Editing an antibody Fv against a RES domain-containing protein

The starting design was an antibody Fv whose heavy chain (HC) and light chain (LC) sat across a loop-rich face of a RES domain-containing protein from Cytophagales. All structures and binding effects described here were predicted by computation, and none was measured.

Target sequence: MDCYRIVLRTHAATPLGFGQGAGRWNSRLHPVIYASSSVSLAMTEYLCIKGHALLESPWSLLTYRVQGDIPYLETDSLPKGWDTRPYALISQQLGDDWQRRQTSVALKVPSARLLLSAYPREHNVVLNPFHPEFLSKVKVKAVEDLYFHLNNWATGKSNPVR

Starting design: VH: EVQLVESGGGLVQPGRSLRLSCAASGFDFEYYIMHWVRQVPGKGLEWVSGILPDGSPIGYVKSVKGRFTISRDNAKNSLYLQMNSLRAEDTALYYCVKLNFYEDLTEEFHSWGQGTLVTVSS VL: DIQMTQSPSTLSASVGDRVTITCRASQSIYEALAWYQQKPGKAPKFLIYKASSLARGTPSRFSGSGDGTEFSLTISSLQPDDFATYYCLELYQPLFTFGQGTKVEIK

Co-folded model of the target and the binder:
């Protein structure tokens, strides 16, 4: 399947690179890569996190192809509070366990930005760059300049949490 | 300022062991992936091994697998390379290297120490 | 595994010369290539990232070009400080793969 990631343009110099930070599905001790099932979802995630600040930076769109079947996180397995804003330890612990166990290269997870009824039709993808099969199963298919076109009167806030 | 100071190099006979250390400062060491990279004098650079923040090894270059062990002590901000059954081809300058995350980058993807020389000869 | 092939191995040049070093990747790495400079007894110094972007402090006489599998580093007018060994490094993977290096020597 294809999945999509937005990075600062300078970060496209390392297309399989990643950040240090914690996210909804990882702590800082277990670095992972976040991507989305569609470009529109990836852009939605960034609009919700960055808001107005999107206009001040050049961005790139990375397209990954992930080979093989990618497991879904079952809805029944979602802990209470997984979708809080800001994110909390409960979903991070689940993601850290998945990453540490190396059970798959990637995991499909719901987006806290969408109604759960859209899952798994629309989803985010968490990639484990330290999985033994990562380099064989994850290929960079495209690296493209990405532009956000917001209205001049739009207001954004700097409070990104995943 | 990031500082990486390697130590523990020296002259050793083939078949012996040596332990390299790297003292790290100027960043939150426990959250960073660390690497050893070596350079045979007058030759190119070769990745040796890497280690995750949680202490799990990423892997080893084929020529050292089974002989070298990477480790870290996050409480001491220290990276280690235990080198057993040393061979003449292990003679190199060994660098401690920090992988920079996106949050650290302006334009630099790795931070390097000065290196420690290991010479393996009779 | 990605193989990086760098040429020439050694290059003799005079101050003021234009020099070009090439690097070939065994598969497309897009623009995920860096150039490093190394002088004897010192750690490698970062020059160029993303194939053509100058790192902070890199003199403007340095330029990089290429994408995909073919890349080059050019020094437009060689200076005394530029006699060194130059490496390409692929940044596509989280592991380090270097070219074998090009030593630029005084003629």
């Amino acid at each position: 399947m294809d999945c999509y990631r937005i990075v600062l343009r300078t970060h496209a110099a390392t297309p399989l690179g990643f950040g240090q930070g914690a996210g909804r599905w990882n702590s800082r001790l277990h670095p992972v890569i976040y991507a989305s099932s569609s470009v529109s979802l990836a852009m939605t995630e960034y609009l919700c996190i960055k808001g107005h600040a999107l206009l001040e930076s050049p961005w790139s769109l990375l397209t990954y192809r992930v080979q093989g079947d990618i497991p879904y996180l079952e809805t029944d397995s979602l802990p209470k509070g997984w979708d809080t804003r800001p994110y909390a330890l409960i979903s991070q612990q689940l993601g850290d366990d998945w990453q540490r166990r190396q059970t798959s290269v990637a995991l499909k997870v719901p987006s806290a930005r969408l109604l759960l009824s859209a899952y798994p039709r629309e989803h985010n993808v968490v990639l484990n760059p330290f999985h033994p099969e990562f380099l064989s199963k994850v290929k960079v298919k495209a690296v493209e300049d990405l532009y956000f076109h917001l209205n001049n009167w739009a207001t954004g806030k700097s409070n990104p949490v995943r | 300022e990031v500082q990486l100071v390697e130590s523990g190099g020296g002259l050793v006979q083939p078949g012996r062991s040596l332990r390299l250390s790297c003292a790290a400062s100027g960043f939150d060491f426990e959250y960073y992936i660390m690497h050893w990279v070596r350079q045979v004098p007058g030759k190119g650079l070769e990745w040796v091994s890497g280690i995750l923040p949680d202490g799990s090894p990423i892997g080893y270059v084929k020529s050292v697998k089974g002989r070298f062990t990477i480790s870290r002590d996050n409480a001491k901000n220290s990276l280690y390379l235990q080198m057993n059954s040393l061979r003449a081809e292990d003679t190199a300058l060994y660098y401690c290297v920090k992988l920079n995350f996106y949050e650290d980058l302006t334009e630099e993807f790795h931070s390097w120490g000065q290196g420690t020389l290991v010479t393996v000869s009779s | 595994d990605i193989q990086m092939t760098q040429s020439p191995s050694t290059l003799s040049a005079s101050v003021g010369d234009r020099v070009t070093i090439t690097c070939r990747a065994s598969q497309s790495i897009y623009e995920a290539l860096a150039w490093y400079q190394q002088k004897p007894g010192k750690a490698p110094k970062f020059l160029i990232y993303k194939a053509s972007s100058l790192a902070r402090g890199t003199p403007s006489r340095f330029s990089g070009s290429g994408d995909g599998t073919e890349f080059s580093l050019t020094i437009s007018s060689l200076q005394p400080d530029d006699f060194a060994t130059y490496y390409c490094l692929e940044l596509y993977q989280p592991l380090f793969t270097f070219g074998q290096g090009t030593k630029v020597e005084i003629k």

Numbering runs sequentially along each chain, without an antibody numbering scheme. On the heavy side, HC Ile33 lay against target Phe18 and Phe130. HC Phe101 and Tyr102 joined it at the first ring, and HC Leu52 and Ile58 at the second, while HC Tyr31 and Pro53 met target Leu29. On the light side, LC Tyr30 lay along the target stretch from Val140 to Val143, and LC Tyr92 bridged target Pro15, Leu16 and Val140. This design was the first running best.

1. The first trial put leucine in place of HC Ile33, and the design ranked far lower. Isoleucine had touched both target Phe18 and Phe130, whereas the variant could not be placed reliably. Leucine has the same size and greasiness but branches farther from the backbone, so shape may have mattered in this setting.

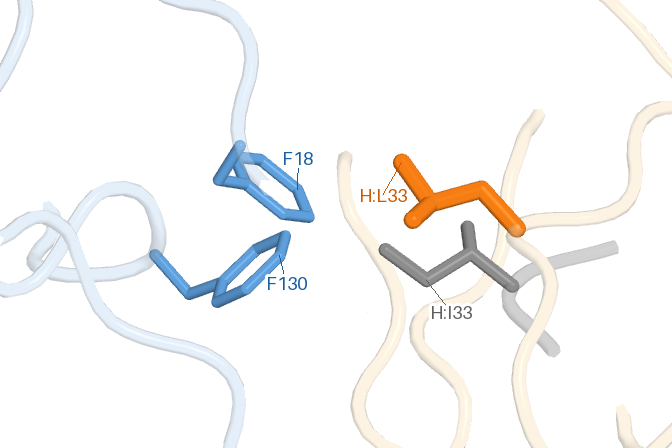
Leucine (orange) in place of HC Ile33 (gray), overlaid on the earlier pose, with target Phe18 and Phe130 in blue. In every panel, a dashed line is a polar contact in that particular model; some don't hold up in repeat predictions, and the text doesn't count them.

2. Leucine in place of HC Ile33, histidine in place of HC Glu103 and histidine in place of LC Tyr92 were together predicted to impair binding severely. No dependable pose emerged. HC Glu103 had lacked a steady partner, but LC Tyr92 had covered target Pro15 and Leu16 and hydrogen-bonded to the backbone of target Val140. Since the leucine alone had already been costly, the histidines could not be judged.

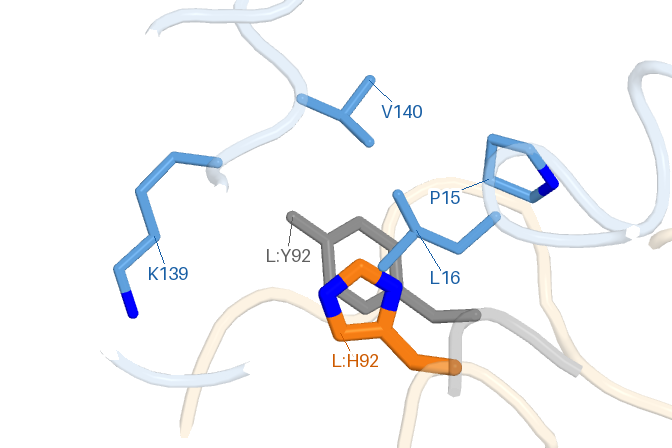
Histidine in place of LC Tyr92, overlaid on the earlier pose near target Pro15, Leu16 and Val140.

3. With methionine in place of HC Ile33, the modelled interface deteriorated sharply, leaving the binder's position uncertain. Methionine is hydrophobic too, but longer and more flexible, and it may have given target Phe18 and Phe130 a less well-defined surface to rest on.

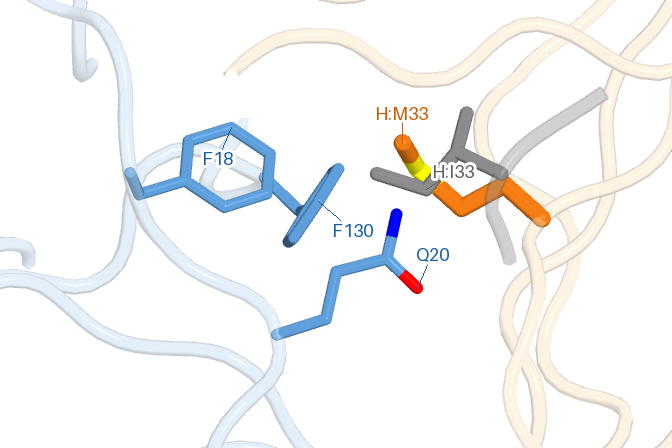
Methionine in place of HC Ile33, with target Phe18, Gln20 and Phe130.

4. This trial combined glutamate in place of HC Tyr31, phenylalanine in place of HC Leu52 and aspartate in place of LC Tyr30. It ranked far lower and gave no trustworthy pose. The tyrosines had covered target residues including Leu29, Val140 and Val143, nonpolar surfaces that would poorly repay a carboxylate for shedding its water. Extra bulk beside target Phe130 was another possible cause.

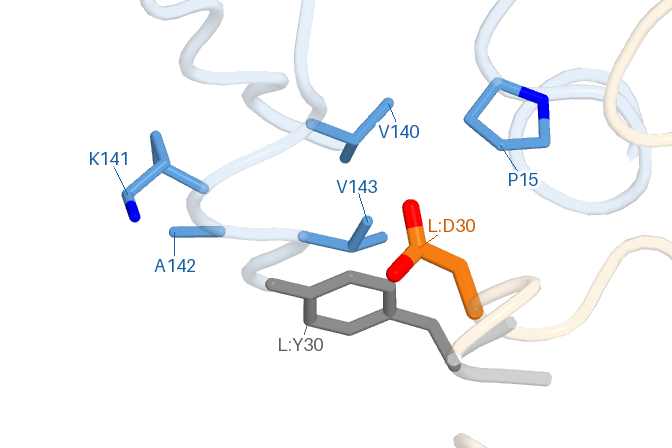
Aspartate in place of LC Tyr30, overlaid on the earlier pose beside target Pro15 and Val140 to Val143.

5. Glutamate in place of HC Tyr102, paired with phenylalanine in place of LC Tyr92, was predicted to be strongly deleterious. HC Tyr102 had rested against target His11, Gly17 and Phe18 and hydrogen-bonded to the Gly17 backbone. Trading that ring for a charge was chemically more drastic than removing the LC hydroxyl, but the variant had no reliable pose, and either edit could have contributed.

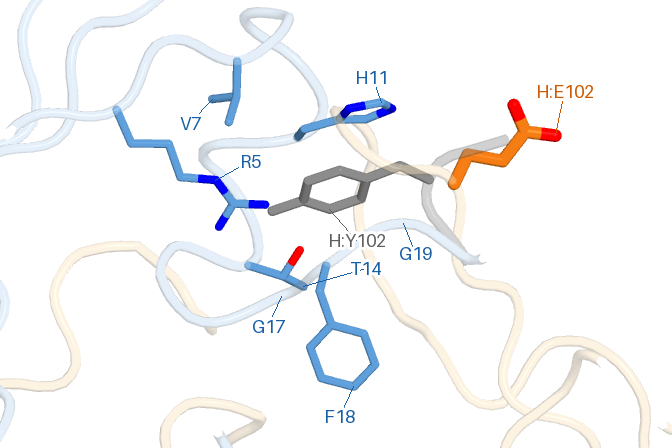
Glutamate in place of HC Tyr102, overlaid on the earlier pose among target Arg5, His11, Gly17 and Phe18.

6. Tryptophan in place of HC Leu52 and threonine in place of HC Tyr102 were predicted to weaken binding greatly. The new contacts could not be established. Tryptophan may have crowded target Phe130, while threonine was probably too short to span target His11 and Phe18 as the tyrosine had.

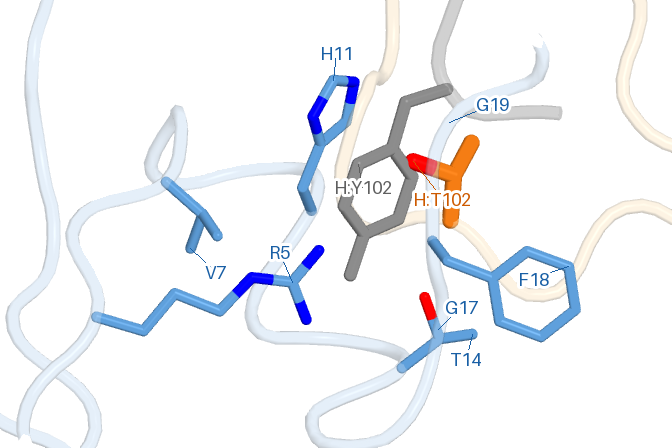
Threonine in place of HC Tyr102, overlaid on the earlier pose among target His11, Gly17 and Phe18.

7. With leucine in place of HC Ile33, phenylalanine in place of LC Tyr30 and valine in place of LC Pro94, the modelled interface improved. HC Leu33 kept both target phenylalanines as partners. LC Phe30 gave up the tyrosine's hydrogen bonds to the target backbone but lay along Val140 to Val143. LC Val94 reached target Phe18, whereas proline had only grazed target Leu135, and elsewhere HC Leu105 picked up target Thr10. Because the leucine alone had fared so badly, one or both LC edits apparently changed how it was accommodated. All three edits were carried forward in the new running best.

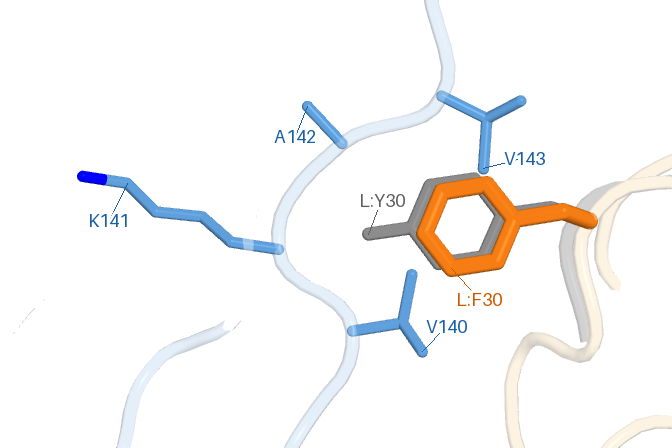
Phenylalanine in place of LC Tyr30, with target Val140, Lys141, Ala142 and Val143.

8. Isoleucine in place of HC Tyr32 was predicted to be roughly neutral, and the running best stayed unchanged. The tyrosine had leaned on target Gln20 and hydrogen-bonded to it, while isoleucine scarcely reached it. That contact seemed to be worth little, perhaps because water can satisfy a glutamine about as well.

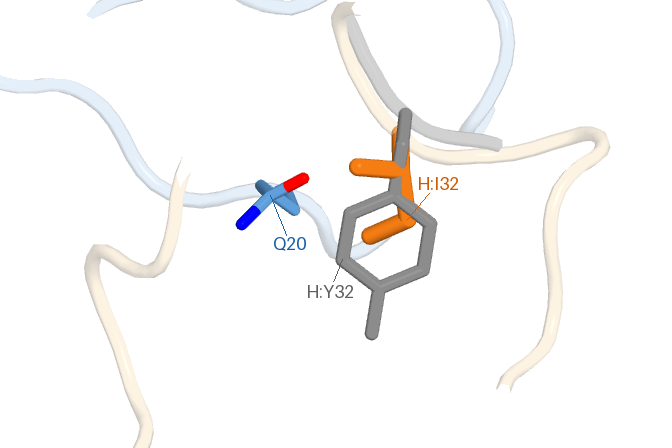
Isoleucine in place of HC Tyr32, with target Gln20.

9. Next came histidine in place of HC Leu33 and leucine in place of LC Phe30, which ranked far below the running best. The binder found no convincing position. Histidine would have brought polar atoms against target Phe18 and Phe130, and leucine would have offered less flat surface to target Val140 through Val143, so either might explain the loss.

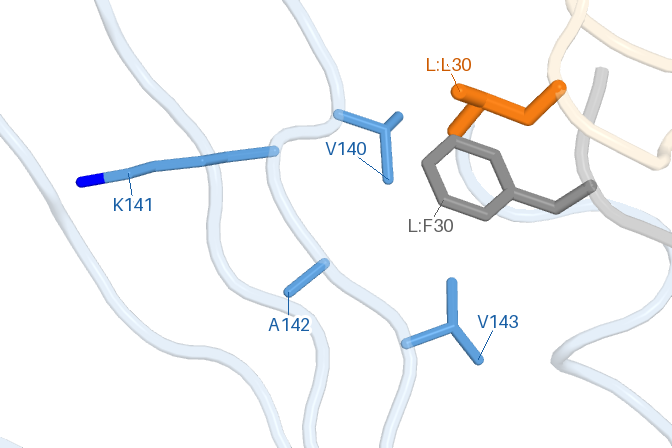
Leucine in place of LC Phe30, beside target Val140 to Val143.

10. Tyrosine in place of HC Leu33, tryptophan in place of HC Pro53 and tyrosine in place of HC Phe101 made the modelled interface deteriorate markedly. HC Leu33 and Phe101 had shared target Phe18, and HC Pro53 had fitted against target Leu29 and Pro31. Each edit enlarged a residue already in contact, which made crowding plausible, although there was no dependable pose to confirm it.

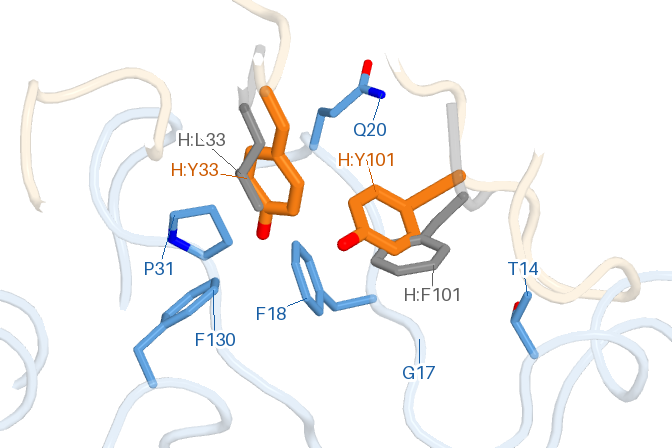
Tyrosines in place of HC Phe101 and Leu33, overlaid on the earlier pose near target Gly17, Phe18 and Phe130.

11. Valine in place of LC Leu91 was predicted to impair binding heavily. Leucine had touched only target Thr14, yet the variant could not be positioned with confidence. That contact hardly explained so large an effect; the leucine may also have supported the shape of its own loop.

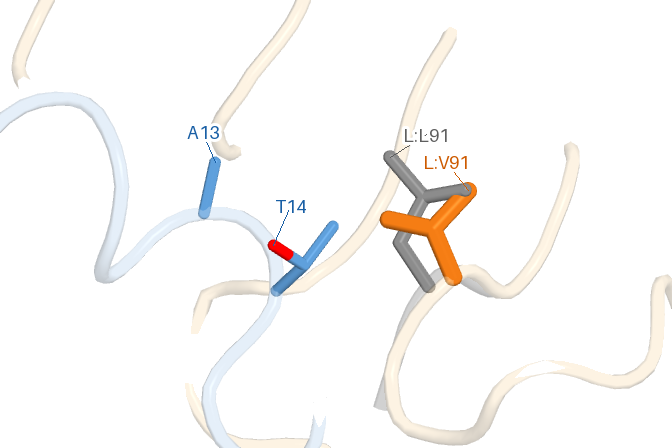
Valine in place of LC Leu91, overlaid on the earlier pose beside target Ala13 and Thr14.

12. Lysine in place of HC Leu33, together with glutamate in place of LC Tyr49, was predicted to be highly deleterious, and the pose became uncertain. The framework tyrosine had merely brushed target Thr10 and Ala13. Burying a charge against target Phe18 and Phe130 seemed the likelier difficulty, though this trial did not isolate it.

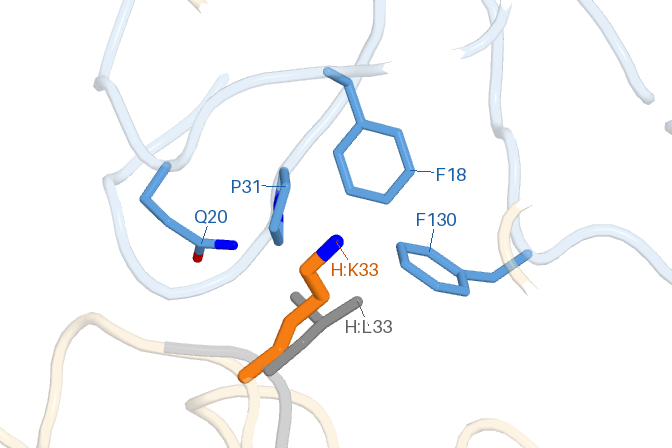
Lysine in place of HC Leu33, with target Phe18, Gln20, Pro31 and Phe130.

13. A design with arginine in place of HC Tyr31, tyrosine in place of LC Phe30 and phenylalanine in place of LC Tyr92 ranked far lower. Its contacts were unresolved. Arginine may have been repelled by target Arg28, and phenylalanine lacked the hydroxyl that had probably bonded to the backbone of target Val140. The trial also restored the pairing of LC Tyr30 with HC Leu33, which had fared poorly before.

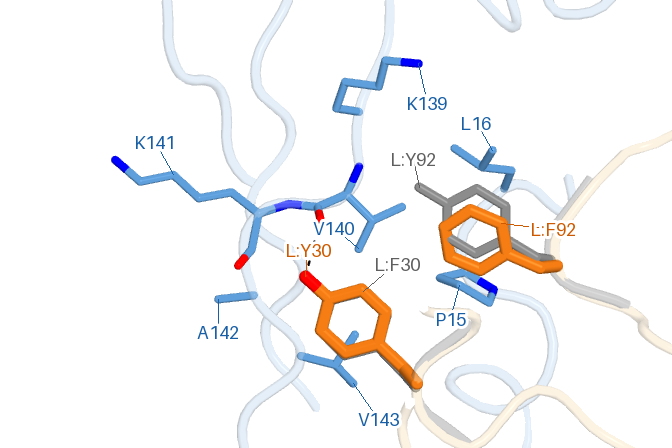
Tyrosine in place of LC Phe30 and phenylalanine in place of LC Tyr92, with target Pro15, Leu16 and Lys139 to Val143.

14. Valine in place of HC Leu52, methionine in place of HC Phe101 and glutamine in place of LC Tyr92 were predicted to weaken binding drastically. The old residues had covered target Phe130, Phe18 and the patch around Leu16, respectively. No reliable pose remained, possibly because nonpolar contact had been thinned across the whole site at once.

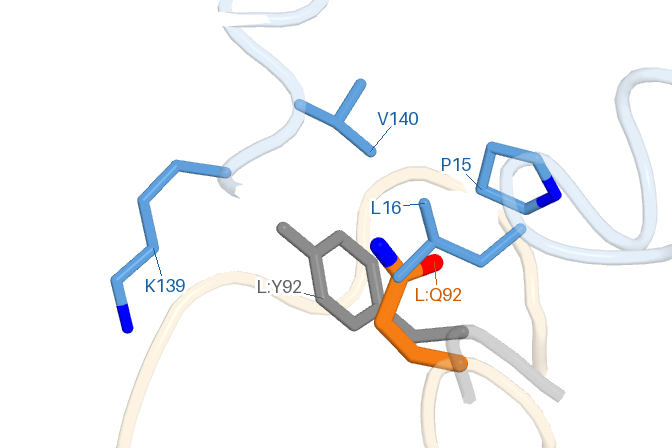
Glutamine in place of LC Tyr92, overlaid on the earlier pose near target Pro15, Leu16 and Val140.

15. Aspartate in place of HC Leu105 and lysine in place of LC Glu31 were predicted to be beneficial, and both entered the running best. The leucine had touched target Thr10 and His11, but aspartate had no steady target partner, and neither did the old or new LC residue. The contacts therefore did not explain the gain, which may have reflected charge distribution or loop conformation.

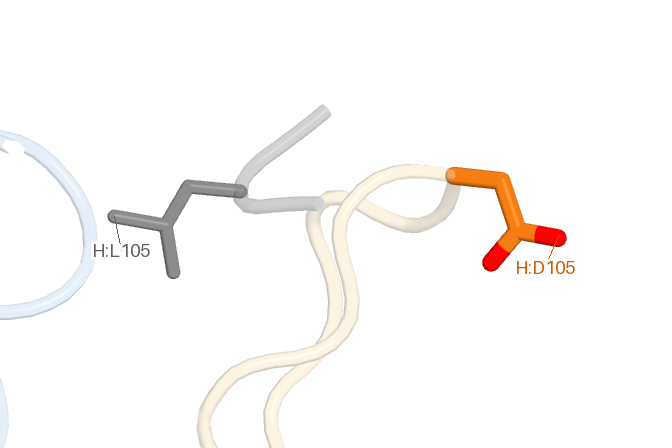
Aspartate in place of HC Leu105, with the old binder overlaid on the new pose and no target residue near enough to draw.

16. Isoleucine in place of HC Leu52 was predicted to strengthen binding and was kept in the running best. Both side chains rested on target Phe130, so the visible gains lay elsewhere. HC Asp54 now met target Leu29, with a hydrogen bond between their backbones, and HC Tyr102 recovered its bond to the backbone of target Gly17. Moving the side chain's branch point may have let the HC loops settle more closely.

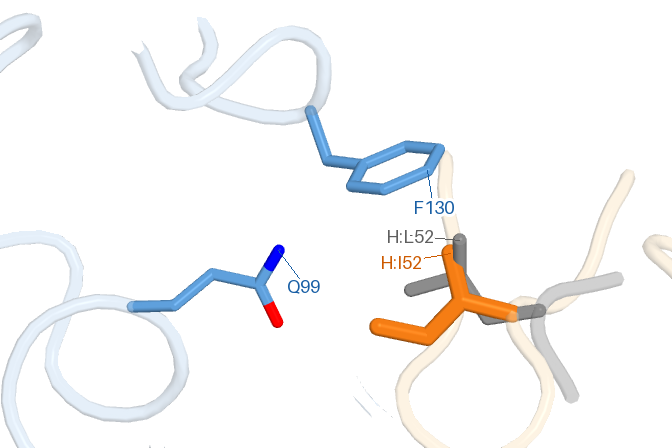
Isoleucine in place of HC Leu52, with target Gln99 and Phe130.

17. With lysine in place of HC Tyr102, the design ranked far lower. Tyrosine had nestled against target His11, Gly17, Phe18 and Gly19 while hydrogen-bonding to target Arg5 and the Gly17 backbone. Lysine only skimmed His11 and Phe18. As the earlier glutamate and threonine variants also suggested, this site seemed to suit a ring with a polar tip, and the nearby Arg5 may have further disfavored a positive charge.

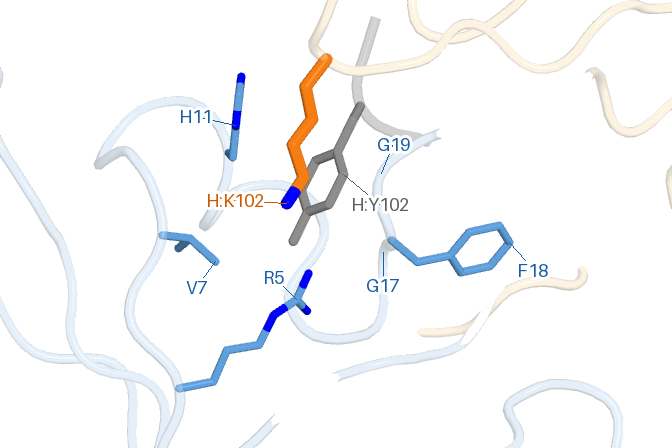
Lysine in place of HC Tyr102, with target Arg5, His11, Gly17, Phe18 and Gly19.

The overall best was the design from trial 16, which ranked far higher than the start and had a confidently predicted interface. It carried HC Leu33, Ile52 and Asp105, together with LC Phe30, Lys31 and Val94. In its final model, LC Lys31 did touch target Ala13, and their backbones were hydrogen-bonded.

Final design: VH: EVQLVESGGGLVQPGRSLRLSCAASGFDFEYYLMHWVRQVPGKGLEWVSGIIPDGSPIGYVKSVKGRFTISRDNAKNSLYLQMNSLRAEDTALYYCVKLNFYEDDTEEFHSWGQGTLVTVSS VL: DIQMTQSPSTLSASVGDRVTITCRASQSIFKALAWYQQKPGKAPKFLIYKASSLARGTPSRFSGSGDGTEFSLTISSLQPDDFATYYCLELYQVLFTFGQGTKVEIK

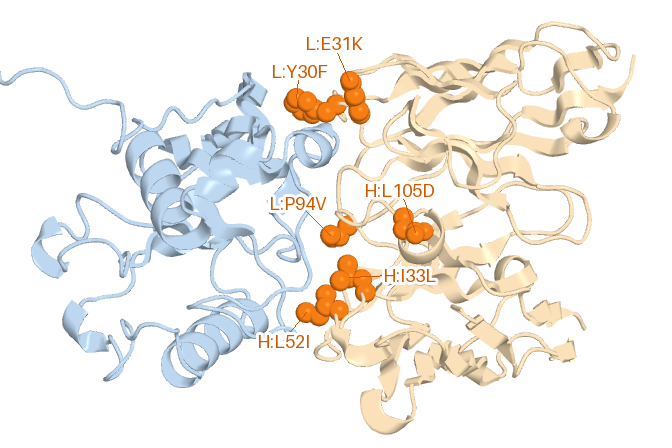
The whole final complex, with the target pale blue, the binder pale orange and the side chains that differ from the start as orange spheres.

What the predictions favored for this target was, above all, closely fitted nonpolar cover for its Phe18 and Phe130. Branched aliphatic side chains at HC 33, 52 and 58 and LC 94 supplied it, alongside phenylalanine at HC 101. The exact shape mattered: isoleucine outranked leucine at HC 52, and leucine at HC 33 did well only in the company of LC Phe30 and Val94.

Around that centre, the predictions favored tyrosine at HC 102, combining ring contact with hydrogen bonds. The best design also had aromatic rings at LC 30 and 92 over target Pro15 and Val140, and at HC 31 against target Arg28 and Leu29, although these positions were only ever edited in combination. HC 32 tolerated losing its ring, and HC 105 did not need to touch the target.

The predictions went against shortening LC Leu91, putting methionine at HC 33 and putting lysine at HC 102. With less certainty about the individual edits, they also went against bringing charges onto the target's nonpolar patches, stripping away the aromatic cover, or adding bulk where the binder already met target Phe18 and Phe130.